A glutamate on a helix of Pseudomonadaceae polyprenyl synthetase sat at the heart of the site studied here, holding the backbone of a nanobody's CDR2 loop through hydrogen bonds. All structures and binding effects described below were computed, and none was measured.

Target sequence: MQVYARAIGLAFQVQDDILDVESDTATLGKRQGADIARDKPTYPALLGLEAAKHYALELRDQALQALSPFDAAAEPLRQLARYIVERRH

Starting nanobody: QVQLQQSGGGLVQAGGSLRLSCAASGRGASTRPMGWFRQAPGKEREFVGGIFGYSGYATYADSVRGRFTISRDDAKATVYLQMNSLKPEDTAVYYCATSELFGFLLNPEDYDIWGQGTQVTVSS

This is the structural model for those sequences.
């Protein structure tokens, strides 16, 4: 469960960063100053956008693997892992 | 428990090429992410490149992009670092690394299983 929770938390953060970059091309100036000046670098800025997308998928697969010892009762957790990287908002 | 055995390395002239190998053994060896780091004398370990365990996607530090290539042979559970167009500043001990729990490919603190290190020396 610790591996699952860590992978999910990272996947959620990575996917949020990806969605922000993809949705903000038309509104770039509105958000960039806050992220650059105050927050730690986003994963797309550290890795590049394509690498960040692959990282989110890798974290999903690690979360699913952490659940491999469990039966159908863990299916809601499996669906959460898939949802995090598939969501658009 | 995964163990990493490195091979390759040595002395090469500037402009030359080397291939380093990192063979993993143990449970889950073929699906692990693998990072490559290097450490020059008196410097901290720096990220060179890495490869994701499930997707096989590879990423590289800017200083080596276009010159180094990471690949995998899943049947041998072995990751390779092909180093082309070598420069004297590439001289370092090179390490492969992975983690029991997944971490970021960029930070050495995210890795808890390390190979023994392989010296690469590039003469001018």
């Amino acid at each position: 469960m610790q591996v699952y929770a860590r992978a999910i938390g990272l996947a959620f953060q990575v996917q949020d960063d990806i969605l922000d970059v993809e949705s903000d091309t038309a509104t770039l100036g509105k958000r960039q100053g806050a992220d650059i000046a105050r927050d730690k670098p986003t994963y797309p800025a550290l890795l590049g956008l394509e690498a960040a997308k692959h990282y989110a998928l890798e974290l999903r697969d690690q979360a699913l693997q952490a659940l491999s010892p469990f039966d159908a009762a863990a299916e809601p957790l499996r669906q959460l892992a898939r949802y995090i990287v598939e969501r658009r908002h | 428990q995964v163990q990493l055995q490195q091979s390759g390395g040595g002395l090469v002239q500037a402009g030359g090429s080397l291939r380093l190998s990192c063979a993993a053994s143990g449970r889950g060896a073929s699906t692990r992410p693998m990072g490559w780091f290097r450490q020059a004398p008196g410097k901290e370990r720096e990220f060179v490149g890495g490869i994701f365990g499930y997707s096989g996607y590879a990423t590289y530090a800017d200083s080596v992009r276009g010159r180094f290539t990471i690949s995998r042979d899943d049947a041998k559970a072995t990751v390779y670092l092909q180093m082309n167009s070598l420069k004297p500043e590439d001289t370092a001990v090179y390490y492969c690394a992975t983690s029991e729990l997944f971490g970021f490919l960029l930070n050495p603190e995210d890795y808890d299983i390390w190979g023994q290190g392989t010296q690469v020396t590039v003469s001018s």

Numbering runs sequentially along each chain and follows no antibody scheme. That glutamate was the target's Glu58, and beside it CDR3 lay against the target's Tyr43, Leu47, Tyr55, Leu59 and Gln62. Each variant carried nanobody substitutions made on the template, meaning the best design so far, and was compared with it.

## Leu105Gly + Leu106Pro

In CDR3, Leu105 had no steady contact, while Leu106 rested on the target's Leu47. The variant was predicted to bind far better and became the template. Both new residues only grazed the target, but the nanobody's Thr31 and Phe102 gained backbone hydrogen bonds to the target's Gln62 and Tyr55 respectively, while its Ser55 lost one to Glu58. Flexible glycine beside rigid proline may have reshaped the loop and reseated the binder.

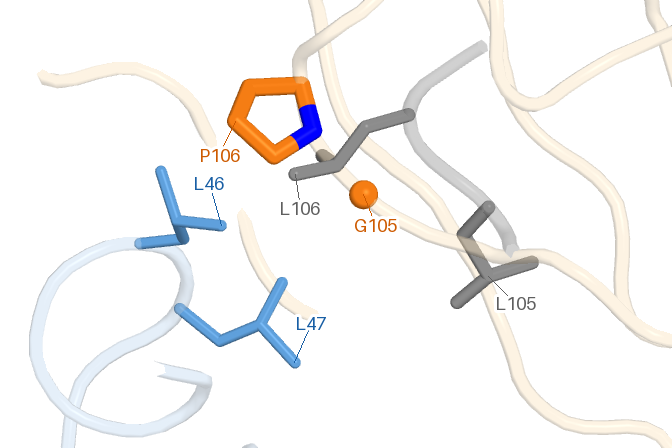
Leu105Gly + Leu106Pro near the target's Leu46 and Leu47, with old side chains gray, new ones orange and target residues blue. These views use one predicted model apiece and draw its polar contacts as dashes; only those that persist from model to model count as bonds in the text.

## Tyr54Leu + Leu101Asp

Tyr54 in CDR2 covered the target's Glu58, Asp61 and Gln62, and Leu101 in CDR3 touched the target's Arg6. Predicted binding improved, and both substitutions were kept. Leu54 preserved the tyrosine's contacts, Asp101 formed a salt bridge with Arg6, and the nanobody's Ser55 now bonded to Glu58 through backbone and side chain. Either the charge pairing or the better-seated CDR2 could account for the gain.

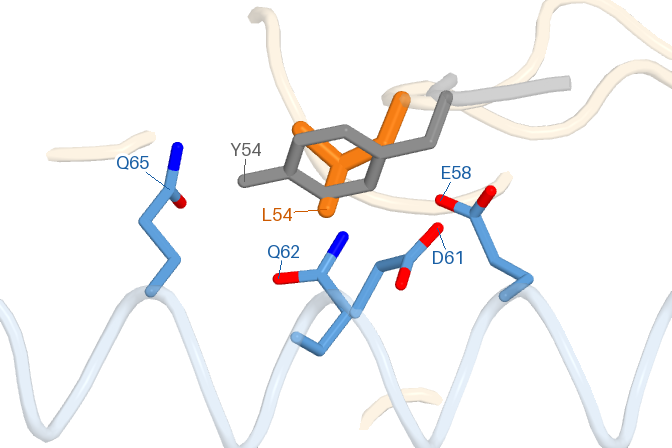
Tyr54Leu beside the target's Glu58, Asp61, Gln62 and Gln65.

## Leu54Gln + Gly103Ile

Leu54 lay across the target's Glu58, Asp61 and Gln62, while Gly103 in CDR3 brushed the target's Leu10 and Tyr55. This variant was predicted to bind worse and was dropped. Gln54 added hydrogen bonds to the target's Gln62 and Gln65, and Ile103 leaned on Leu10, so the contacts do not explain the decline. Exposed hydrogen bonds often gain little over bonds to water, and replacing glycine can strain a loop.

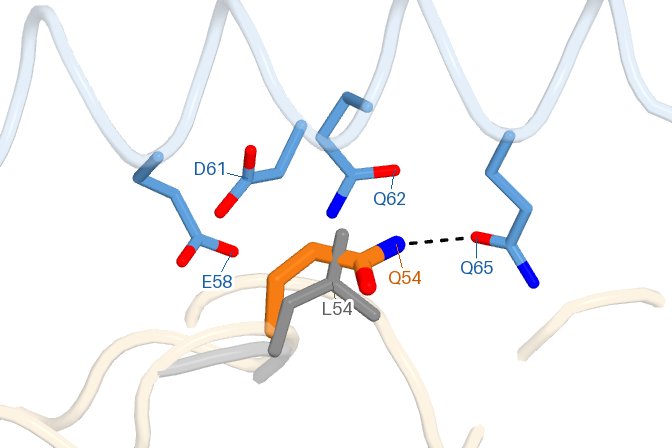
Leu54Gln with the target's Glu58, Asp61, Gln62 and Gln65.

## Gly53Tyr + Leu54Ala

Both old residues bonded to the target's Glu58 through their backbones, and Leu54 also covered the surrounding surface. The prediction was for worse binding, so the template stayed. Those backbone bonds survived, but Ala54 lost the leucine's packing, Tyr53 added none, and the nanobody's Ser55 let go of Glu58. The turn probably fitted less closely.

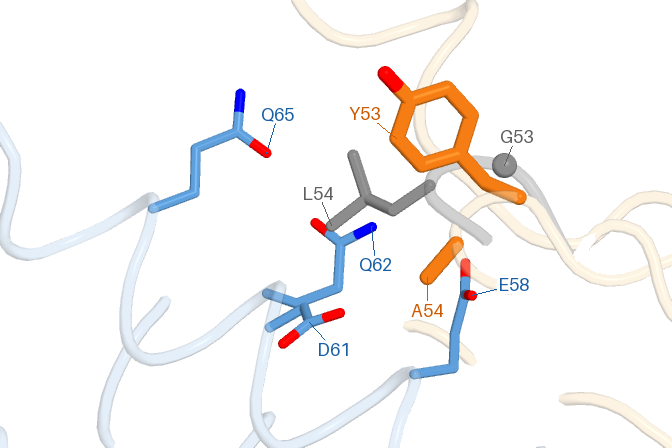
Gly53Tyr + Leu54Ala near the target's Glu58, Asp61, Gln62 and Gln65.

## Phe52Leu + Phe102Gly

Phe52 in CDR2 sat against the target's His54, Tyr55 and Glu58, while Phe102 reached among the target's Val3, Ala7, Leu59 and Gln62. Predicted to bind far worse, the variant was set aside. Leu52 kept the same partners, but Gly102 retained only its backbone bond to Tyr55, and the nanobody's Thr31 lost its bond to Gln62. Emptying a largely hydrophobic pocket was the likely cost.

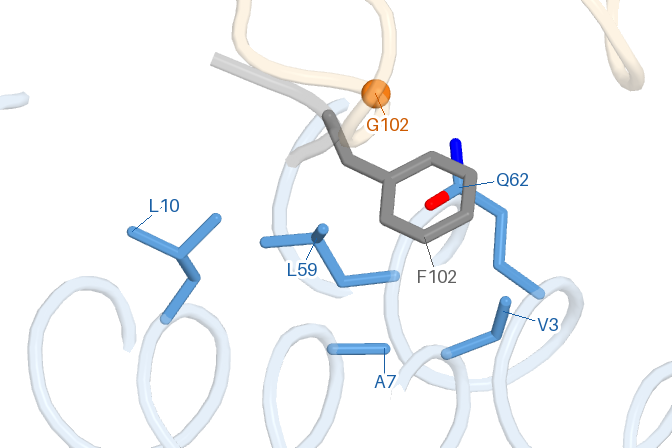
Phe102Gly among the target's Val3, Ala7, Leu10, Leu59 and Gln62.

## Thr31Ser + Tyr57Asn

Thr31 in CDR1 made a backbone bond to the target's Gln62, and Tyr57 in CDR2 rested on the target's Ala51 and His54. The pair was predicted to bind far worse and was discarded. The nanobody could not be placed reliably, leaving its contacts unknown. Trading a broad aromatic ring for a small amide was the more drastic change, and so the stronger suspect.

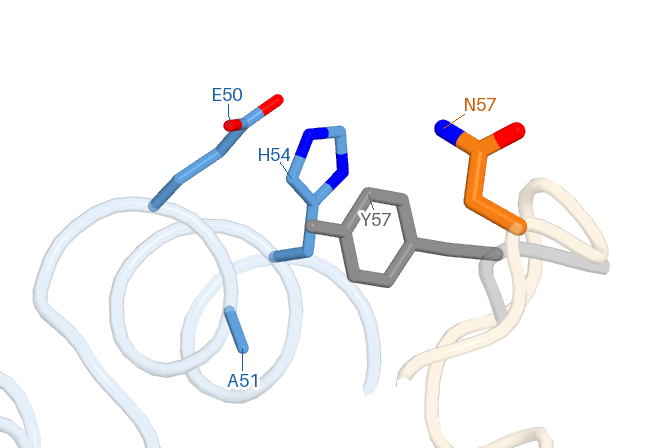
Tyr57Asn laid onto the template's pose, beside the target's Glu50, Ala51 and His54.

## Tyr57Asn + Asp101Tyr

Here the same replacement of Tyr57 was paired with one at Asp101, the salt-bridge partner of the target's Arg6. Predicted binding fell far below that of the template, which stayed. Again no dependable pose emerged. The shared substitution pointed toward Tyr57, although the missing charge could also have mattered.

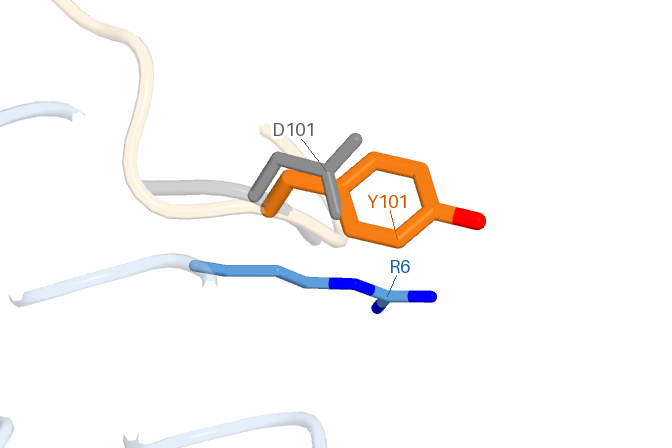
Asp101Tyr laid onto the template's pose, next to the target's Arg6.

## Ser55Glu + Phe104Leu

Ser55 was hydrogen-bonded to the target's Glu58, and Phe104 in CDR3 lay against the target's Leu47 and Tyr55, with a backbone bond to the latter. The variant was expected to bind far worse and went no further. Its position on the target was uncertain. A new carboxylate could have repelled Glu58, and leucine may have covered less of the hydrophobic patch than the ring did.

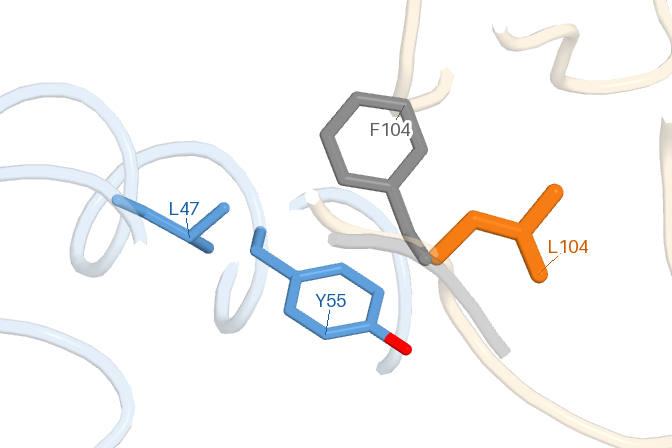
Phe104Leu laid onto the template's pose, with the target's Leu47 and Tyr55.

## Phe102Trp + Gly105Arg

Phe102 occupied the pocket by the target's Ala7 and Leu59, while Gly105 skimmed the target's Leu47. Far worse binding was predicted, and neither substitution was kept. Trp102 merely grazed the target's Arg6 and Gln62 and lost the backbone bond to Tyr55, while Arg105 brought a positive charge close to Arg6. Excess bulk and repulsion probably both contributed.

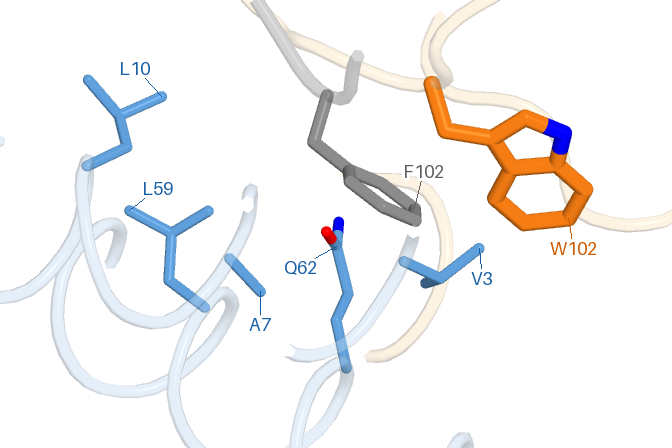
Phe102Trp near the target's Val3, Ala7, Leu10, Leu59 and Gln62.

## Phe102Leu + Asp110Thr

Phe102 touched the target's Val3, Ala7, Leu59 and Gln62, whereas Asp110, later in CDR3, had no lasting contact. This variant was predicted to bind better and took over as the template. Leu102 gave up Val3 but kept the other partners and the backbone bond to the target's Tyr55, and Thr110 made no steady contact either. Leucine may have fitted the pocket more comfortably, though an indirect effect of removing the charge could not be excluded.

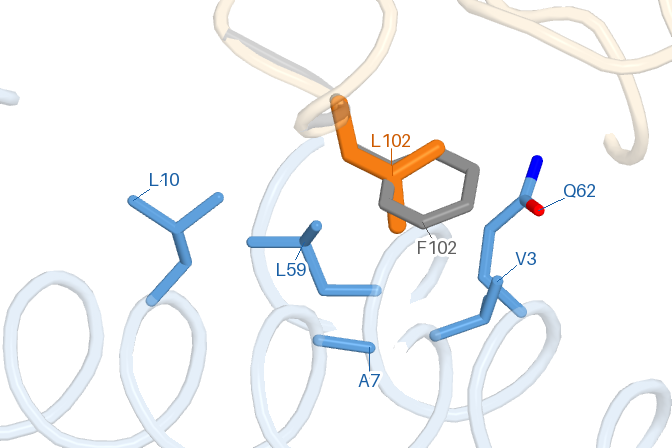
Phe102Leu among the target's Val3, Ala7, Leu10, Leu59 and Gln62.

## Phe52Leu + Thr59Ile

Phe52 contacted the target's His54, Tyr55 and Glu58, and Thr59 in CDR2 lightly touched the target's Leu47 and Ala51. Predicted binding was essentially unchanged, so the template remained. Both new residues kept their predecessors' partners. Position 52 apparently did not need a ring, which suggested that Phe102Gly had caused the earlier loss with Phe52Leu + Phe102Gly.

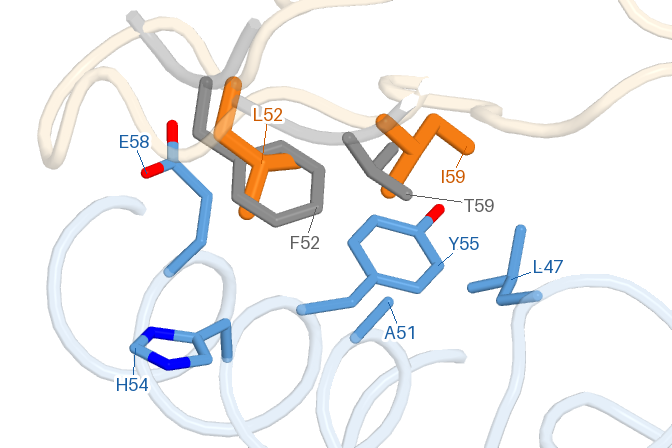
Phe52Leu + Thr59Ile with the target's Leu47, Ala51, His54, Tyr55 and Glu58.

## Thr31Asn + Phe52Asn

Thr31 bonded through its backbone to the target's Gln62, while Phe52 covered the target's His54, Tyr55 and Glu58. The variant was predicted to bind worse and was not retained. Asn31 kept its bond, and Asn52 bonded to the backbone of His54 but left Tyr55. The nanobody also lost Ser55's side-chain bond to Glu58 and Leu102's contact with Leu59. A polar bond seemed a poor replacement for hydrophobic cover at position 52.

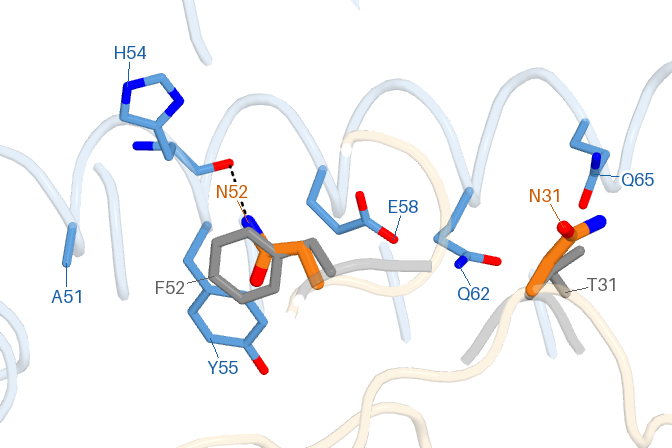
Thr31Asn + Phe52Asn near the target's Ala51, His54, Tyr55, Glu58, Gln62 and Gln65.

## Thr31Met + Ser55Arg

Thr31 and Ser55 were hydrogen-bonded to the target's Gln62 and Glu58 respectively. The modelled result was far worse binding, leaving the template in place. No trustworthy pose was found. Arginine might have paired with Glu58, but since variants with either charge at position 55 fared badly, limited room was a plausible cause. Methionine could also have contributed.

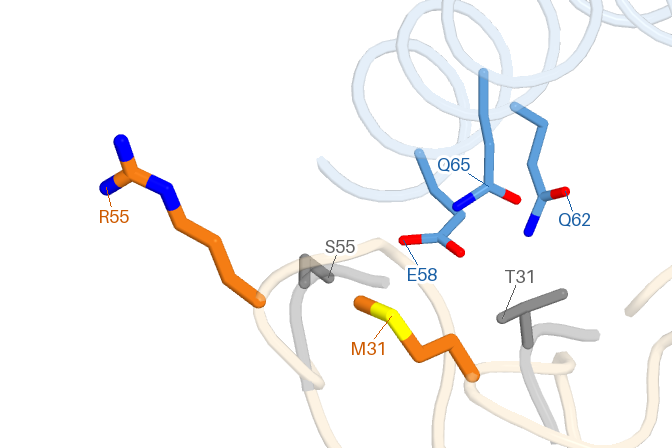
Thr31Met + Ser55Arg laid onto the template's pose, with the target's Glu58, Gln62 and Gln65.

## Gly53Val + Leu102Trp

Gly53 made a backbone bond to the target's Glu58, and Leu102 nestled against the target's Ala7, Leu59 and Gln62. The pair was predicted to bind far worse and was abandoned. Val53 kept its bond, while Trp102 touched the target's Val3 and bonded to Gln62 but lost Ala7 and Leu59. Tryptophan again seemed too large for the pocket, and branched valine may have strained the CDR2 turn.

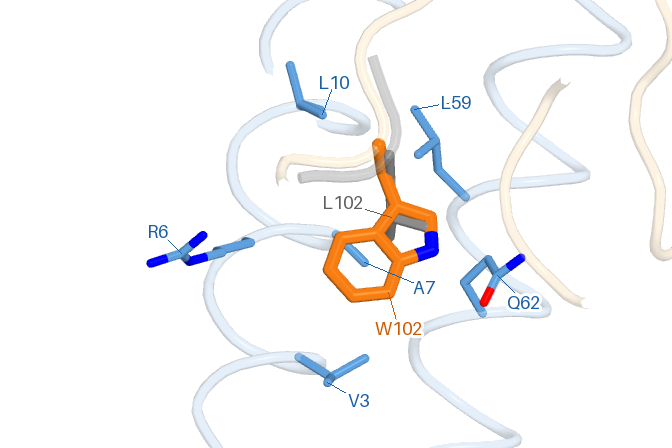
Leu102Trp near the target's Val3, Arg6, Ala7, Leu10, Leu59 and Gln62.

## Leu54Thr + Pro106Ile

Leu54 spanned the target's Glu58, Asp61 and Gln62, and Pro106 rested on the target's Leu46. Predicted binding became far worse, so the template was kept. Thr54 traded packing against Glu58 and Gln62 for hydrogen bonds, while Ile106 still touched Leu46. These modest changes hardly explain so large a drop, which may partly reflect the loss of proline's restraint on CDR3.

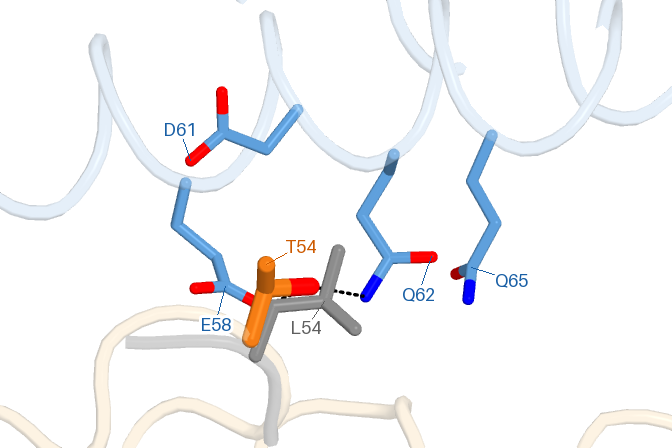
Leu54Thr beside the target's Glu58, Asp61, Gln62 and Gln65.

## Thr31Ser + Asp101Tyr

Thr31 held the target's Gln62 by a backbone bond, and Asp101 paired with the target's Arg6. The variant was predicted to bind about as well as the template, which stayed. Ser31 kept the bond, and Tyr101 lay against Arg6 without a salt bridge, so that bridge appeared dispensable. Each substitution had earlier accompanied Tyr57Asn, making the loss of Tyr57 the likely cause of both those setbacks.

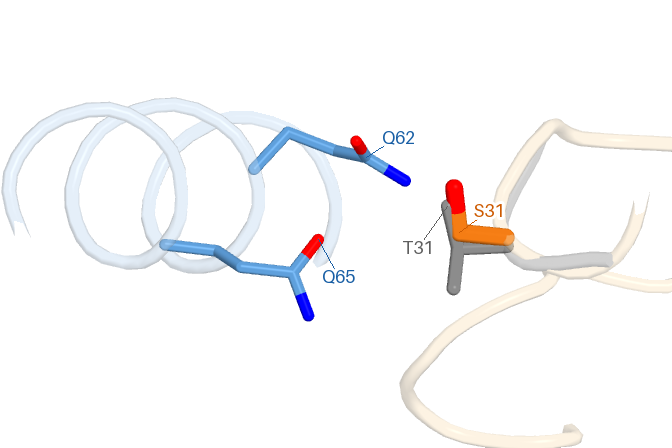
Thr31Ser near the target's Gln62 and Gln65.

## The final design

The best design carried Tyr54Leu + Leu101Asp + Phe102Leu + Leu105Gly + Leu106Pro + Asp110Thr. It was predicted to bind far better than the starting nanobody, with a confidently modelled interface.

Final nanobody: QVQLQQSGGGLVQAGGSLRLSCAASGRGASTRPMGWFRQAPGKEREFVGGIFGLSGYATYADSVRGRFTISRDDAKATVYLQMNSLKPEDTAVYYCATSEDLGFGPNPETYDIWGQGTQVTVSS

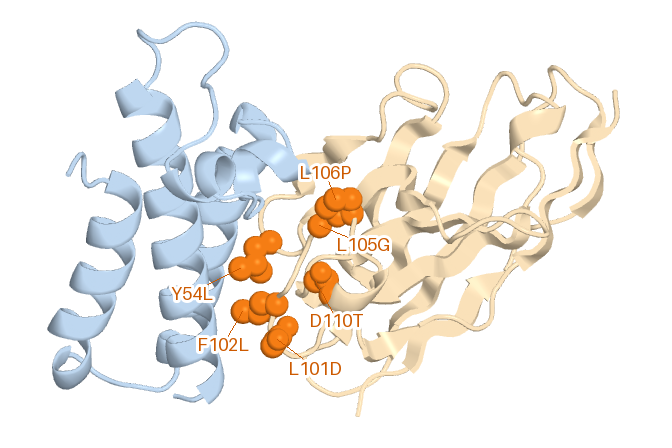
The final complex, with the target pale blue, the nanobody pale orange and side chains that differ from the start as orange spheres.

## What this target wants

The predictions favored a CDR2 turn that grips the target's Glu58 through Gly53, Leu54 and Ser55, flanked by phenylalanine or leucine at binder position 52 and by Tyr57 over the target's Ala51 and His54. In CDR3, they favored leucine at 102 in the pocket by the target's Ala7 and Leu59, Phe104 against the target's Leu47 and Tyr55, and Gly105 followed by Pro106. Aspartate or tyrosine at 101 suited the target's Arg6, and threonine or serine at 31 kept the backbone bond to the target's Gln62.

Since substitutions came in pairs, individual preferences remain inferences. On that basis, the predictions argued against glycine or tryptophan at binder position 102, asparagine at 52 or 57, bulk at 53, small or polar residues at 54, long charged side chains at 55, and a positive charge near the target's Arg6.